# Mutating an antibody Fv against a RelE/StbE family toxin

The target is a type II toxin-antitoxin system mRNA interferase toxin of the RelE/StbE family, from a Patescibacteria bacterium.

Target (residues carry no prefix): MSYKLYLTRRVHKDLRSIPKDTKKHINKAISNLHGNPLPHNSKKIQNIDDYYRIRIRNYRIIYHFKKQIVTITIVKIQHRKDVYKNFP

Starting Fv (heavy chain H: and light chain L:, each numbered sequentially): VH: DVQLVESGGGLVQPGGSRKLSCAASGFTFSKYDMHWVRQAPEKGLEWVAYISYDGDDKYYADTVKGRFTISRDNPKNTLFLQMTSLRSEDTAMYYCAREEFLDDPDDDFLDVWGAGTTVTVSS VL: DIQLTQSPASLAVSLGQRVTISCRASESVRALHVNYLQWYQQKPGQPPKLLIYAASNLASGVPARFSGSGSGTDFSLNIHPVEEDDIAMYFCQQTLKYPLTFGGGTKLEIK

A model of the two together, with the target as the first chain:
């Protein structure tokens, strides 16, 4: 089964700040969801139905997937790094 | 003191061209994503086009793709809509609108609108 | 494309009454915990003005008699008590996906 992919407006904005080389890897990982919506590196997000995440380098790709729905929606790309979780 | 002022509307023949301008003042224009939204007489609102704060990303409604081009001149605080191959269906009041800041998903809305400029396409 | 269907298309009410305007989306406008759904007011001869963002947040300077509710595909704008100043068109808008879309509008009149 082949799913349609959609990137939300939020994701288009998230991609602006991502380095070109990393963006290439992210786009490839998103594209692969087309034929394999639950790859080995995907995890279900707790406490919210039908959301999953994939790690690519220092980023998490969050997407909505439900078997009965023909479209996979990429909803957020976030940096995994807790930059400056330091104390004074 | 935040203000958007559209200009460049008027009467145009079908198949003609027109460039709309939107002058921004009272805020740092180059930090805001911008939109064009139109409203035909006695009809609702239709989103037309989007441009990112730096001009690198542009999106269009299917009804105007290939015919309209959104652009911006950040040093001059001006947003543009170049319209070509105009049709009677393009007759509308055209509004420019500012999208709120990028850093908060709850701010994904049009908070400042201009008064609009009218484009009339008649044969 | 996400279609937004507003109801009713128009209504007339007495001053002081409650108005509820419905907006239904053809697919969810929620991603994670955020509903990408706004409400705008457009008075005669004026551009639209933001009332509510993210379904339920009141925009700055908007009177507390306006409120928004709903999630996913079903949303409501409430006005109570209705005042003379509320004569306008009301539009919902989604900003989750391109193209951005508006509802068809609801005309509010005072009897």
């Amino acid at each position: 089964m082949s799913y349609k992919l959609y990137l939300t407006r939020r994701v288009h904005k998230d991609l602006r700040s991502i380095p070109k080389d990393t963006k290439k890897h992210i786009n490839k990982a998103i594209s692969n969801l087309h034929g394999n919506p639950l790859p080995h590196n995907s995890k279900k997000i707790q406490n919210i139905d039908d959301y999953y995440r994939i790690r690519i380098r220092n980023y998490r790709i969050i997407y909505h997937f439900k078997k009965q729905i023909v479209t996979i929606t990429i909803v957020k790309i976030q940096h995994r790094k807790d930059v400056y979780k330091n104390f004074p | 003191d935040v203000q958007l002022v559209e200009s460049g509307g008027g009467l145009v023949q079908p198949g003609g061209s027109r460039k709309l301008s939107c002058a921004a003042s009272g805020f740092t224009f180059s930090k805001y994503d911008m939109h064009w939204v139109r409203q035909a007489p006695e009809k609702g609102l239709e989103w037309v086009a989007y441009i990112s704060y730096d001009g690198d990303d542009k999106y269009y409604a299917d009804t105007v793709k290939g015919r309209f081009t959104i652009s911006r001149d950040n040093p001059k605080n001006t947003l543009f809509l170049q319209m070509t191959s105009l049709r009677s269906e393009d007759t509308a009041m055209y509004y420019c609108a500012r999208e709120e800041f990028l850093d908060d998903p709850d701010d994904d809305f049009l908070d400042v609108w201009g008064a609009g400029t009218t484009v009339t396409v008649s044969s | 494309d996400i279609q937004l269907t507003q109801s009713p298309a128009s209504l007339a009410v007495s001053l002081g009454q409650r108005v509820t305007i419905s907006c239904r989306a053809s697919e969810s406008v929620r991603a994670l915990h955020v509903n990408y759904l706004q409400w705008y007011q457009q008075k005669p001869g004026q551009p639209p003005k933001l009332l509510i963002y993210a379904a339920s947040n009141l925009a700055s300077g908007v009177p507390a008699r306006f409120s928004g509710s709903g999630s996913g595909t079903d949303f409501s704008l409430n006005i109570h008590p209705v005042e003379e100043d509320d004569i306008a068109m009301y539009f919902c808008q989604q900003t989750l996906k391109y193209p951005l879309t508006f509802g068809g509008g609801t005309k509010l009149e005072i009897k």

All structures and effects on binding here are computed by a structure prediction model, and none is measured.

## Round 1

H:Asp108 to Arg scores far below the starting design. In CDR-H3, the aspartate forms salt bridges with Arg9 and Lys13 on a target helix. The variant cannot be placed reliably, probably because a positive charge now faces these basic residues.

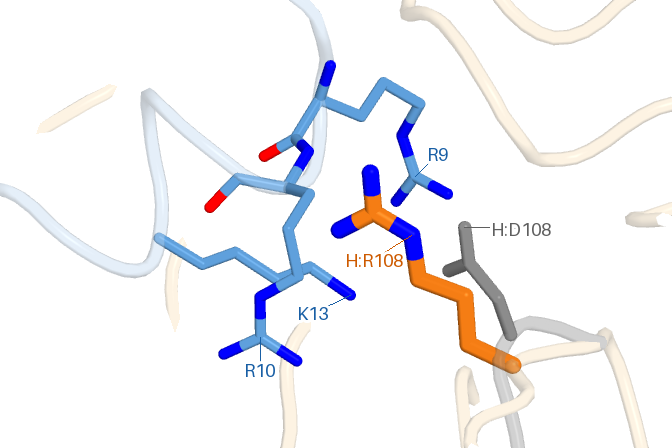
H:Asp108 to Arg, overlaid on the earlier pose with Arg9, Arg10 and Lys13 (old side chain gray, new orange, target blue). Throughout, dashed lines are the polar contacts of just the one model drawn; a bond that most other predictions lack is treated as absent in the text.

## Round 2

Together, H:Glu99 to Pro, H:Pro105 to Ser and L:Leu32 to Asp give a large predicted loss. In the incumbent, H:Glu99 pairs with Arg9 and Lys13, H:Pro105 grazes Arg10, and L:Leu32 in CDR-L1 rests against Ile48, Tyr51, Val75 and Lys76. No dependable pose emerges; either the lost salt bridges or a charge on a largely hydrophobic patch could be responsible.

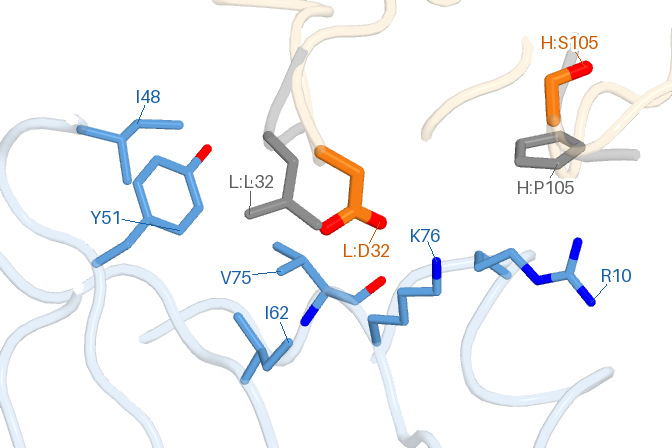
L:Leu32 to Asp and H:Pro105 to Ser, overlaid on the earlier pose with Arg10, Ile48, Tyr51, Val75 and Lys76.

## Round 3

L:Lys97 to Leu is expected to help, and the variant becomes the incumbent. This CDR-L3 position shifts its packing from Tyr6 to Thr8, while H:Asp106 gains a salt bridge with Arg10. An uncharged, hydrophobic side chain may suit this basic target better than lysine.

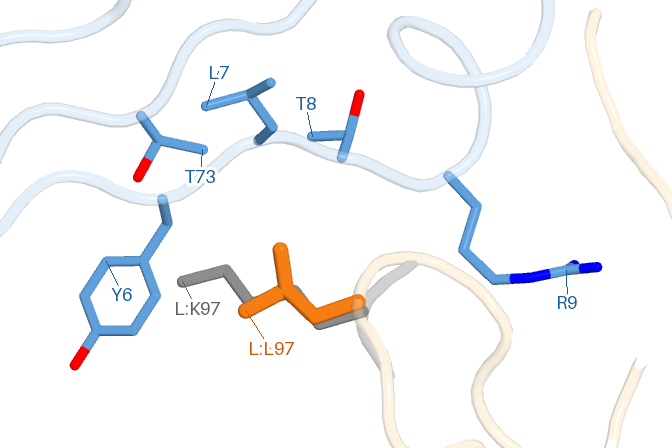
L:Lys97 to Leu beside Tyr6, Leu7, Thr8 and Arg9.

## Round 4

With H:Tyr59 to Thr and L:Leu97 to Ile, predicted affinity decreases sharply. The tyrosine, in CDR-H2, lies against His12 and hydrogen-bonds to it, and the leucine contacts Thr8. Threonine has less reach and isoleucine branches nearer the backbone, but the pose is uncertain and neither can be singled out.

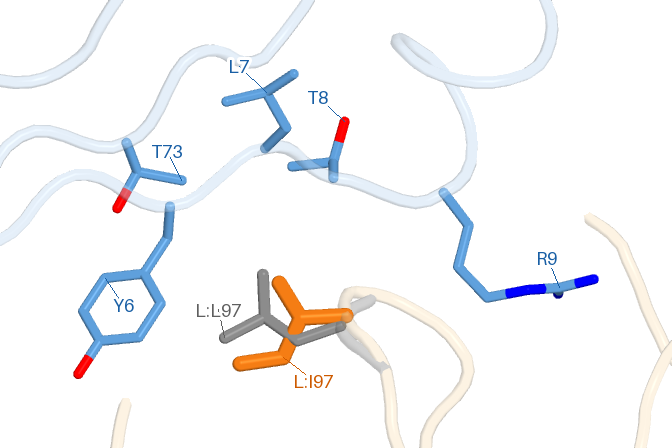
L:Leu97 to Ile beside Tyr6, Leu7, Thr8 and Arg9.

## Round 5

L:Leu96 to His with L:Tyr98 to Arg is expected to hurt badly. L:Leu96 sits against Thr8 and shares a backbone hydrogen bond with Arg9; L:Tyr98 hydrogen-bonds to Arg9 and lies against it and His12. The variant finds no convincing placement, perhaps because the new arginine repels Arg9.

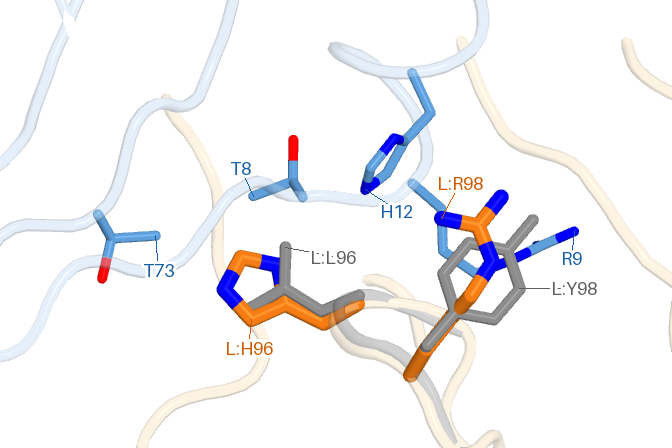
L:Tyr98 to Arg and L:Leu96 to His, overlaid on the earlier pose with Thr8, Arg9 and His12.

## Round 6

The combination of H:Tyr50 to Trp, L:Leu97 to His and L:Leu100 to Tyr scores far below the incumbent. The original residues hydrogen-bond to Arg16, contact Thr8 and contact Arg9, respectively. The larger rings may crowd the interface, although no reliable pose is available to show this.

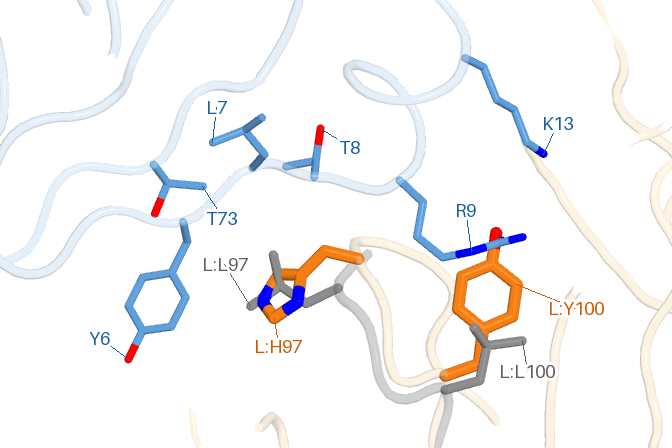
L:Leu97 to His and L:Leu100 to Tyr, overlaid on the earlier pose with Tyr6, Thr8, Arg9 and Lys13.

## Round 7

L:Leu97 to Thr brings a predicted loss. Where leucine packs against Thr8, threonine only brushes Leu7, Thr8 and Arg9. Removing the lysine's charge therefore seems insufficient to explain round 3, and leucine's reach and nonpolar surface probably matter too.

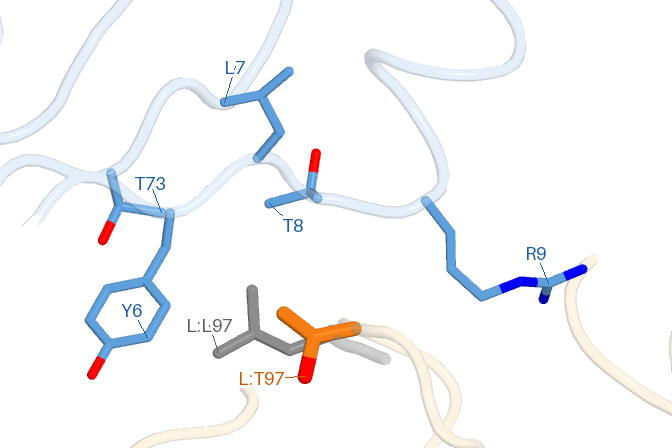
L:Leu97 to Thr beside Tyr6, Leu7, Thr8 and Arg9.

## Round 8

Predicted affinity decreases steeply with L:Leu100 to His. The leucine in CDR-L3 lies against Arg9, whereas histidine makes no consistent target contact and the Fv docks differently. A flexible aliphatic side chain may fit against the arginine better than a polar ring.

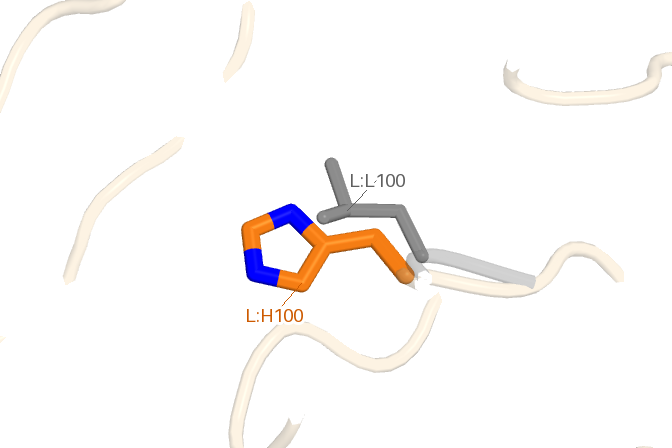
L:Leu100 to His, with the old binder overlaid on the new pose and no target residue near enough to draw.

## Round 9

H:Glu99 to Tyr, H:Asp108 to Gln and L:Tyr98 to Trp produce a large predicted loss. Both CDR-H3 partners of Arg9 and Lys13 lose their charge, and a bulkier ring replaces the tyrosine beside Arg9 and His12. The complex is left unresolved, plausibly for want of those salt bridges.

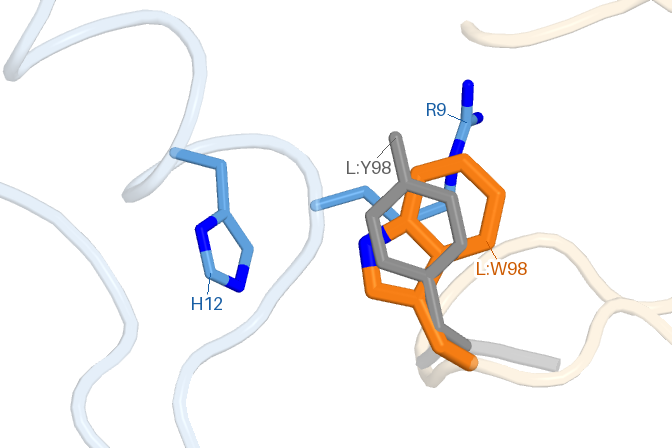
L:Tyr98 to Trp, overlaid on the earlier pose with Arg9 and His12.

## Round 10

H:Asp33 to Ala with L:Leu32 to Phe scores below the incumbent. The CDR-H1 aspartate bridges to Lys13 and Arg16, while alanine has no lasting contact. In an altered pose, L:Phe32 meets Tyr84 instead of the leucine's patch around Tyr51 and Val75. Either mutation could have displaced the Fv.

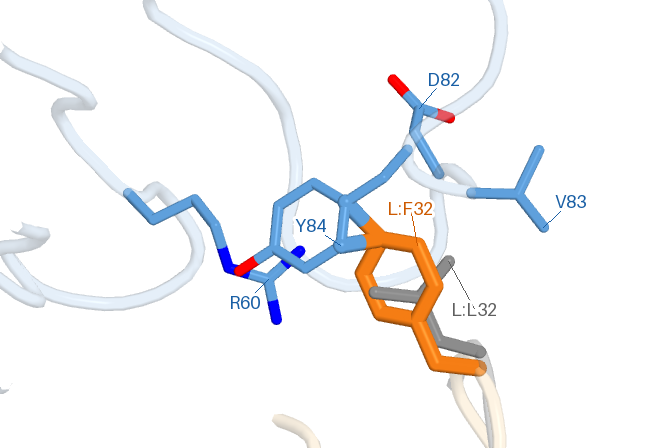
L:Leu32 to Phe near Arg60, Asp82, Val83 and Tyr84, with the old binder overlaid on the new pose.

## Round 11

On its own, H:Glu99 to Ser is expected to hurt severely. Short, neutral serine cannot reproduce the salt bridges to Arg9 and Lys13, and the docking becomes unreliable. This suggests that losing the glutamate could by itself account for rounds 2 and 9.

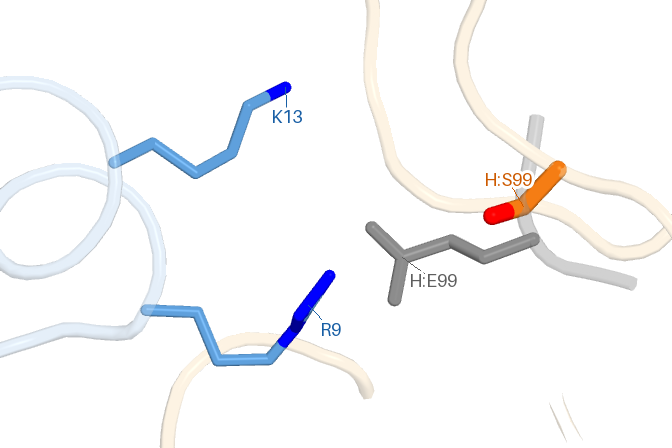
H:Glu99 to Ser beside Arg9 and Lys13.

## Round 12

L:Arg30 to Lys leaves predicted affinity about unchanged and is not adopted. Both side chains are positive and only skim Tyr51, so the exchange alters little at this edge of CDR-L1.

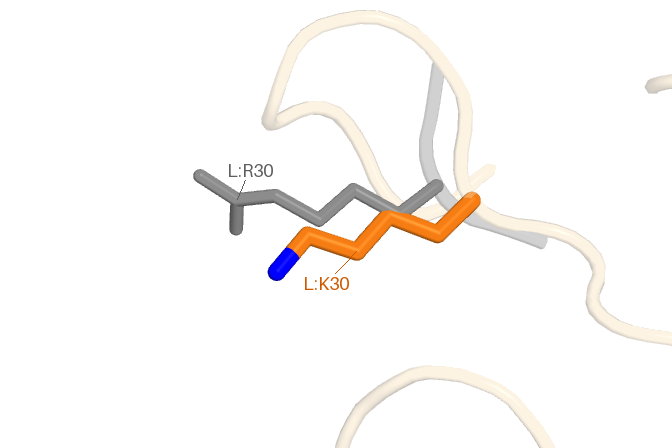
L:Arg30 to Lys, with no target residue near enough to draw.

## Round 13

Pairing H:Ser52 to Asp with H:Asp108 to Tyr gives a predicted loss. The CDR-H2 serine lightly touches Arg16, but its replacement finds no regular partner. The pose changes, with H:Tyr108 against Arg55 and the salt bridges to Arg9 and Lys13 gone. As in rounds 1 and 9, losing the acid at H:108 is a plausible cause.

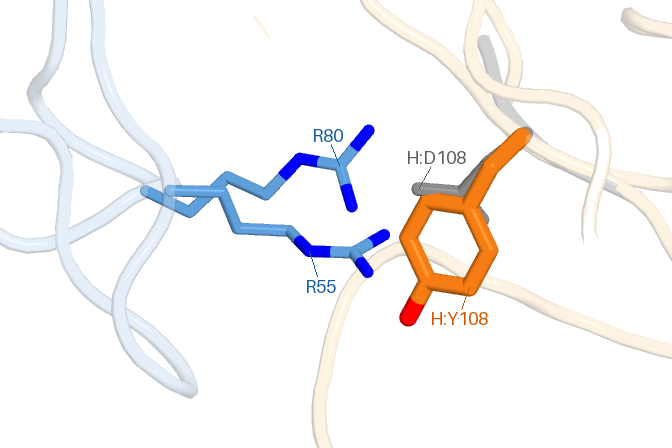
H:Asp108 to Tyr near Arg55 and Arg80, with the old binder overlaid on the new pose.

## Round 14

Predicted affinity increases with H:Asp103 to Glu and L:Tyr98 to Asn, and both pass into the new incumbent. The longer CDR-H3 acid just reaches Arg10, where aspartate had no stable contact. L:Asn98 gives up the packing against His12 but still touches and hydrogen-bonds to Arg9. An aromatic ring thus appears dispensable there, though neither mutation can be credited separately.

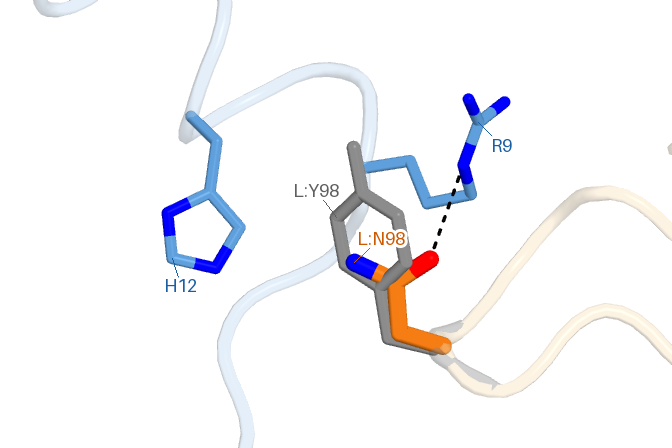
L:Tyr98 to Asn beside Arg9 and His12.

## Round 15

H:Tyr50 to Glu, H:Tyr59 to Ala and L:Leu96 to Gln together score about level with the incumbent, which is retained. H:50 trades its hydrogen bond to Arg16 for a salt bridge with Arg9, and H:59 loses His12. L:96 loses its packing on Thr8 but keeps the backbone bond to Arg9. Elsewhere, H:Glu103 gains a salt bridge with Arg10 and H:Asp108 loses its bridge to Lys13. The new charge pairs may offset the losses.

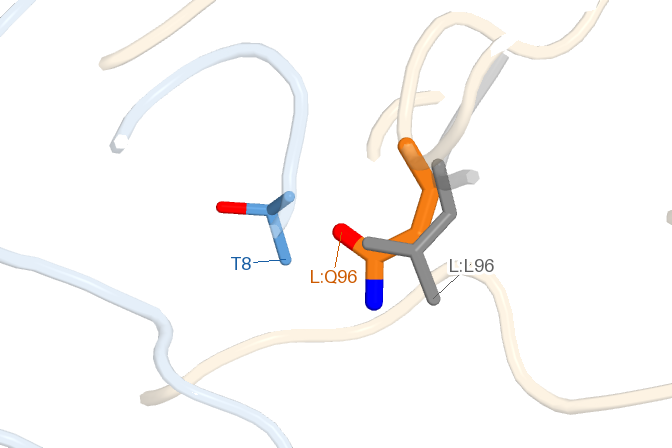
L:Leu96 to Gln beside Thr8.

## Round 16

H:Asp107 to Ala, L:Arg30 to Lys and L:Thr95 to Ser yield a predicted gain and are carried forward. H:107 loses a marginal contact with Arg10, while L:30 and L:95 still only brush Tyr51 and Arg9, respectively. L:Leu97 adds packing against Tyr6. However, the H:Leu102 backbone bond to Arg10 disappears, as do the salt bridges from H:Asp106 to Lys76 and from H:Asp108 to Lys13. These contacts do not readily explain the gain.

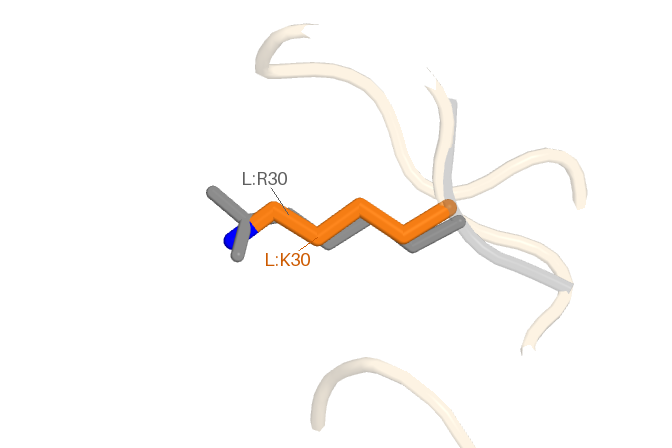
L:Arg30 to Lys, with no target residue near enough to draw.

## Round 17

H:Asp33 to Glu with L:Ala31 to Gly scores far below the incumbent and is discarded. The aspartate pairs with Lys13 and Arg16, and the alanine touches Val75. No trustworthy pose results: glutamate keeps the charge but may overreach, while glycine removes a methyl group and may loosen CDR-L1.

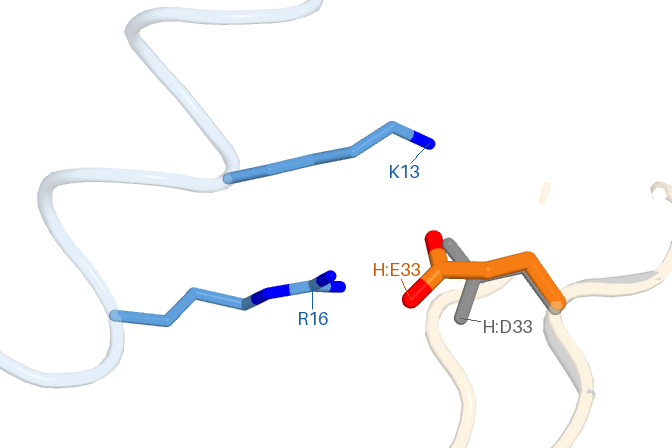
H:Asp33 to Glu, overlaid on the earlier pose with Lys13 and Arg16.

## Final design and the target's preferences

The round 16 design is the best overall and scores far above the start, with moderate confidence in its predicted interface. It carries H:Asp103 to Glu, H:Asp107 to Ala, L:Arg30 to Lys, L:Thr95 to Ser, L:Lys97 to Leu and L:Tyr98 to Asn.

Final Fv: VH: DVQLVESGGGLVQPGGSRKLSCAASGFTFSKYDMHWVRQAPEKGLEWVAYISYDGDDKYYADTVKGRFTISRDNPKNTLFLQMTSLRSEDTAMYYCAREEFLEDPDADFLDVWGAGTTVTVSS VL: DIQLTQSPASLAVSLGQRVTISCRASESVKALHVNYLQWYQQKPGQPPKLLIYAASNLASGVPARFSGSGSGTDFSLNIHPVEEDDIAMYFCQQSLLNPLTFGGGTKLEIK

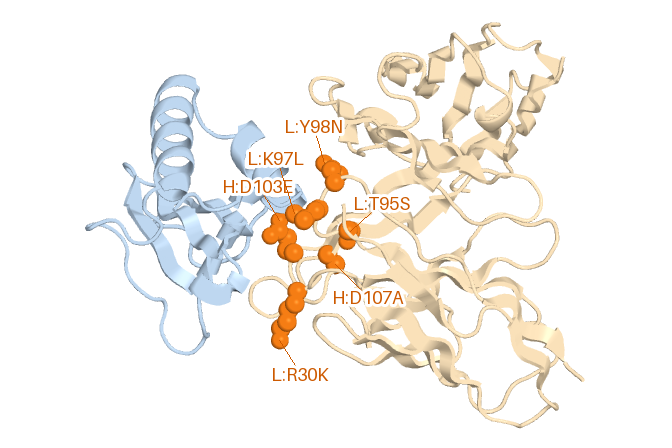
The final complex, with the target pale blue, the binder pale orange and side chains that differ from the start as orange spheres.

The predictions favor acidic side chains facing the target's basic helix: H:Glu99 at Arg9 and Lys13, H:Asp108 at Arg9, H:Asp33 at Lys13 and Arg16, and H:Asp106 at Arg10. The evidence is most direct for H:Glu99 and H:Asp108, each of which was mutated alone.

On the light chain, they favor leucine at L:97 against Tyr6 and Thr8 and at L:100 against Arg9, with a neutral hydrogen-bonding partner for Arg9 at L:98. L:Ala31 and L:Leu32 cover the patch formed by Ile48, Tyr51 and Val75, although neither was varied in isolation. H:Tyr50, H:Tyr59 and L:Leu96 also make contacts, but can be replaced together at little predicted cost.

The predictions argue against removing or reversing the charges at H:99 and H:108, and against swapping the leucines at L:97 and L:100 for polar residues. They also call for caution with H:Asp33, since both variants that changed it score lower.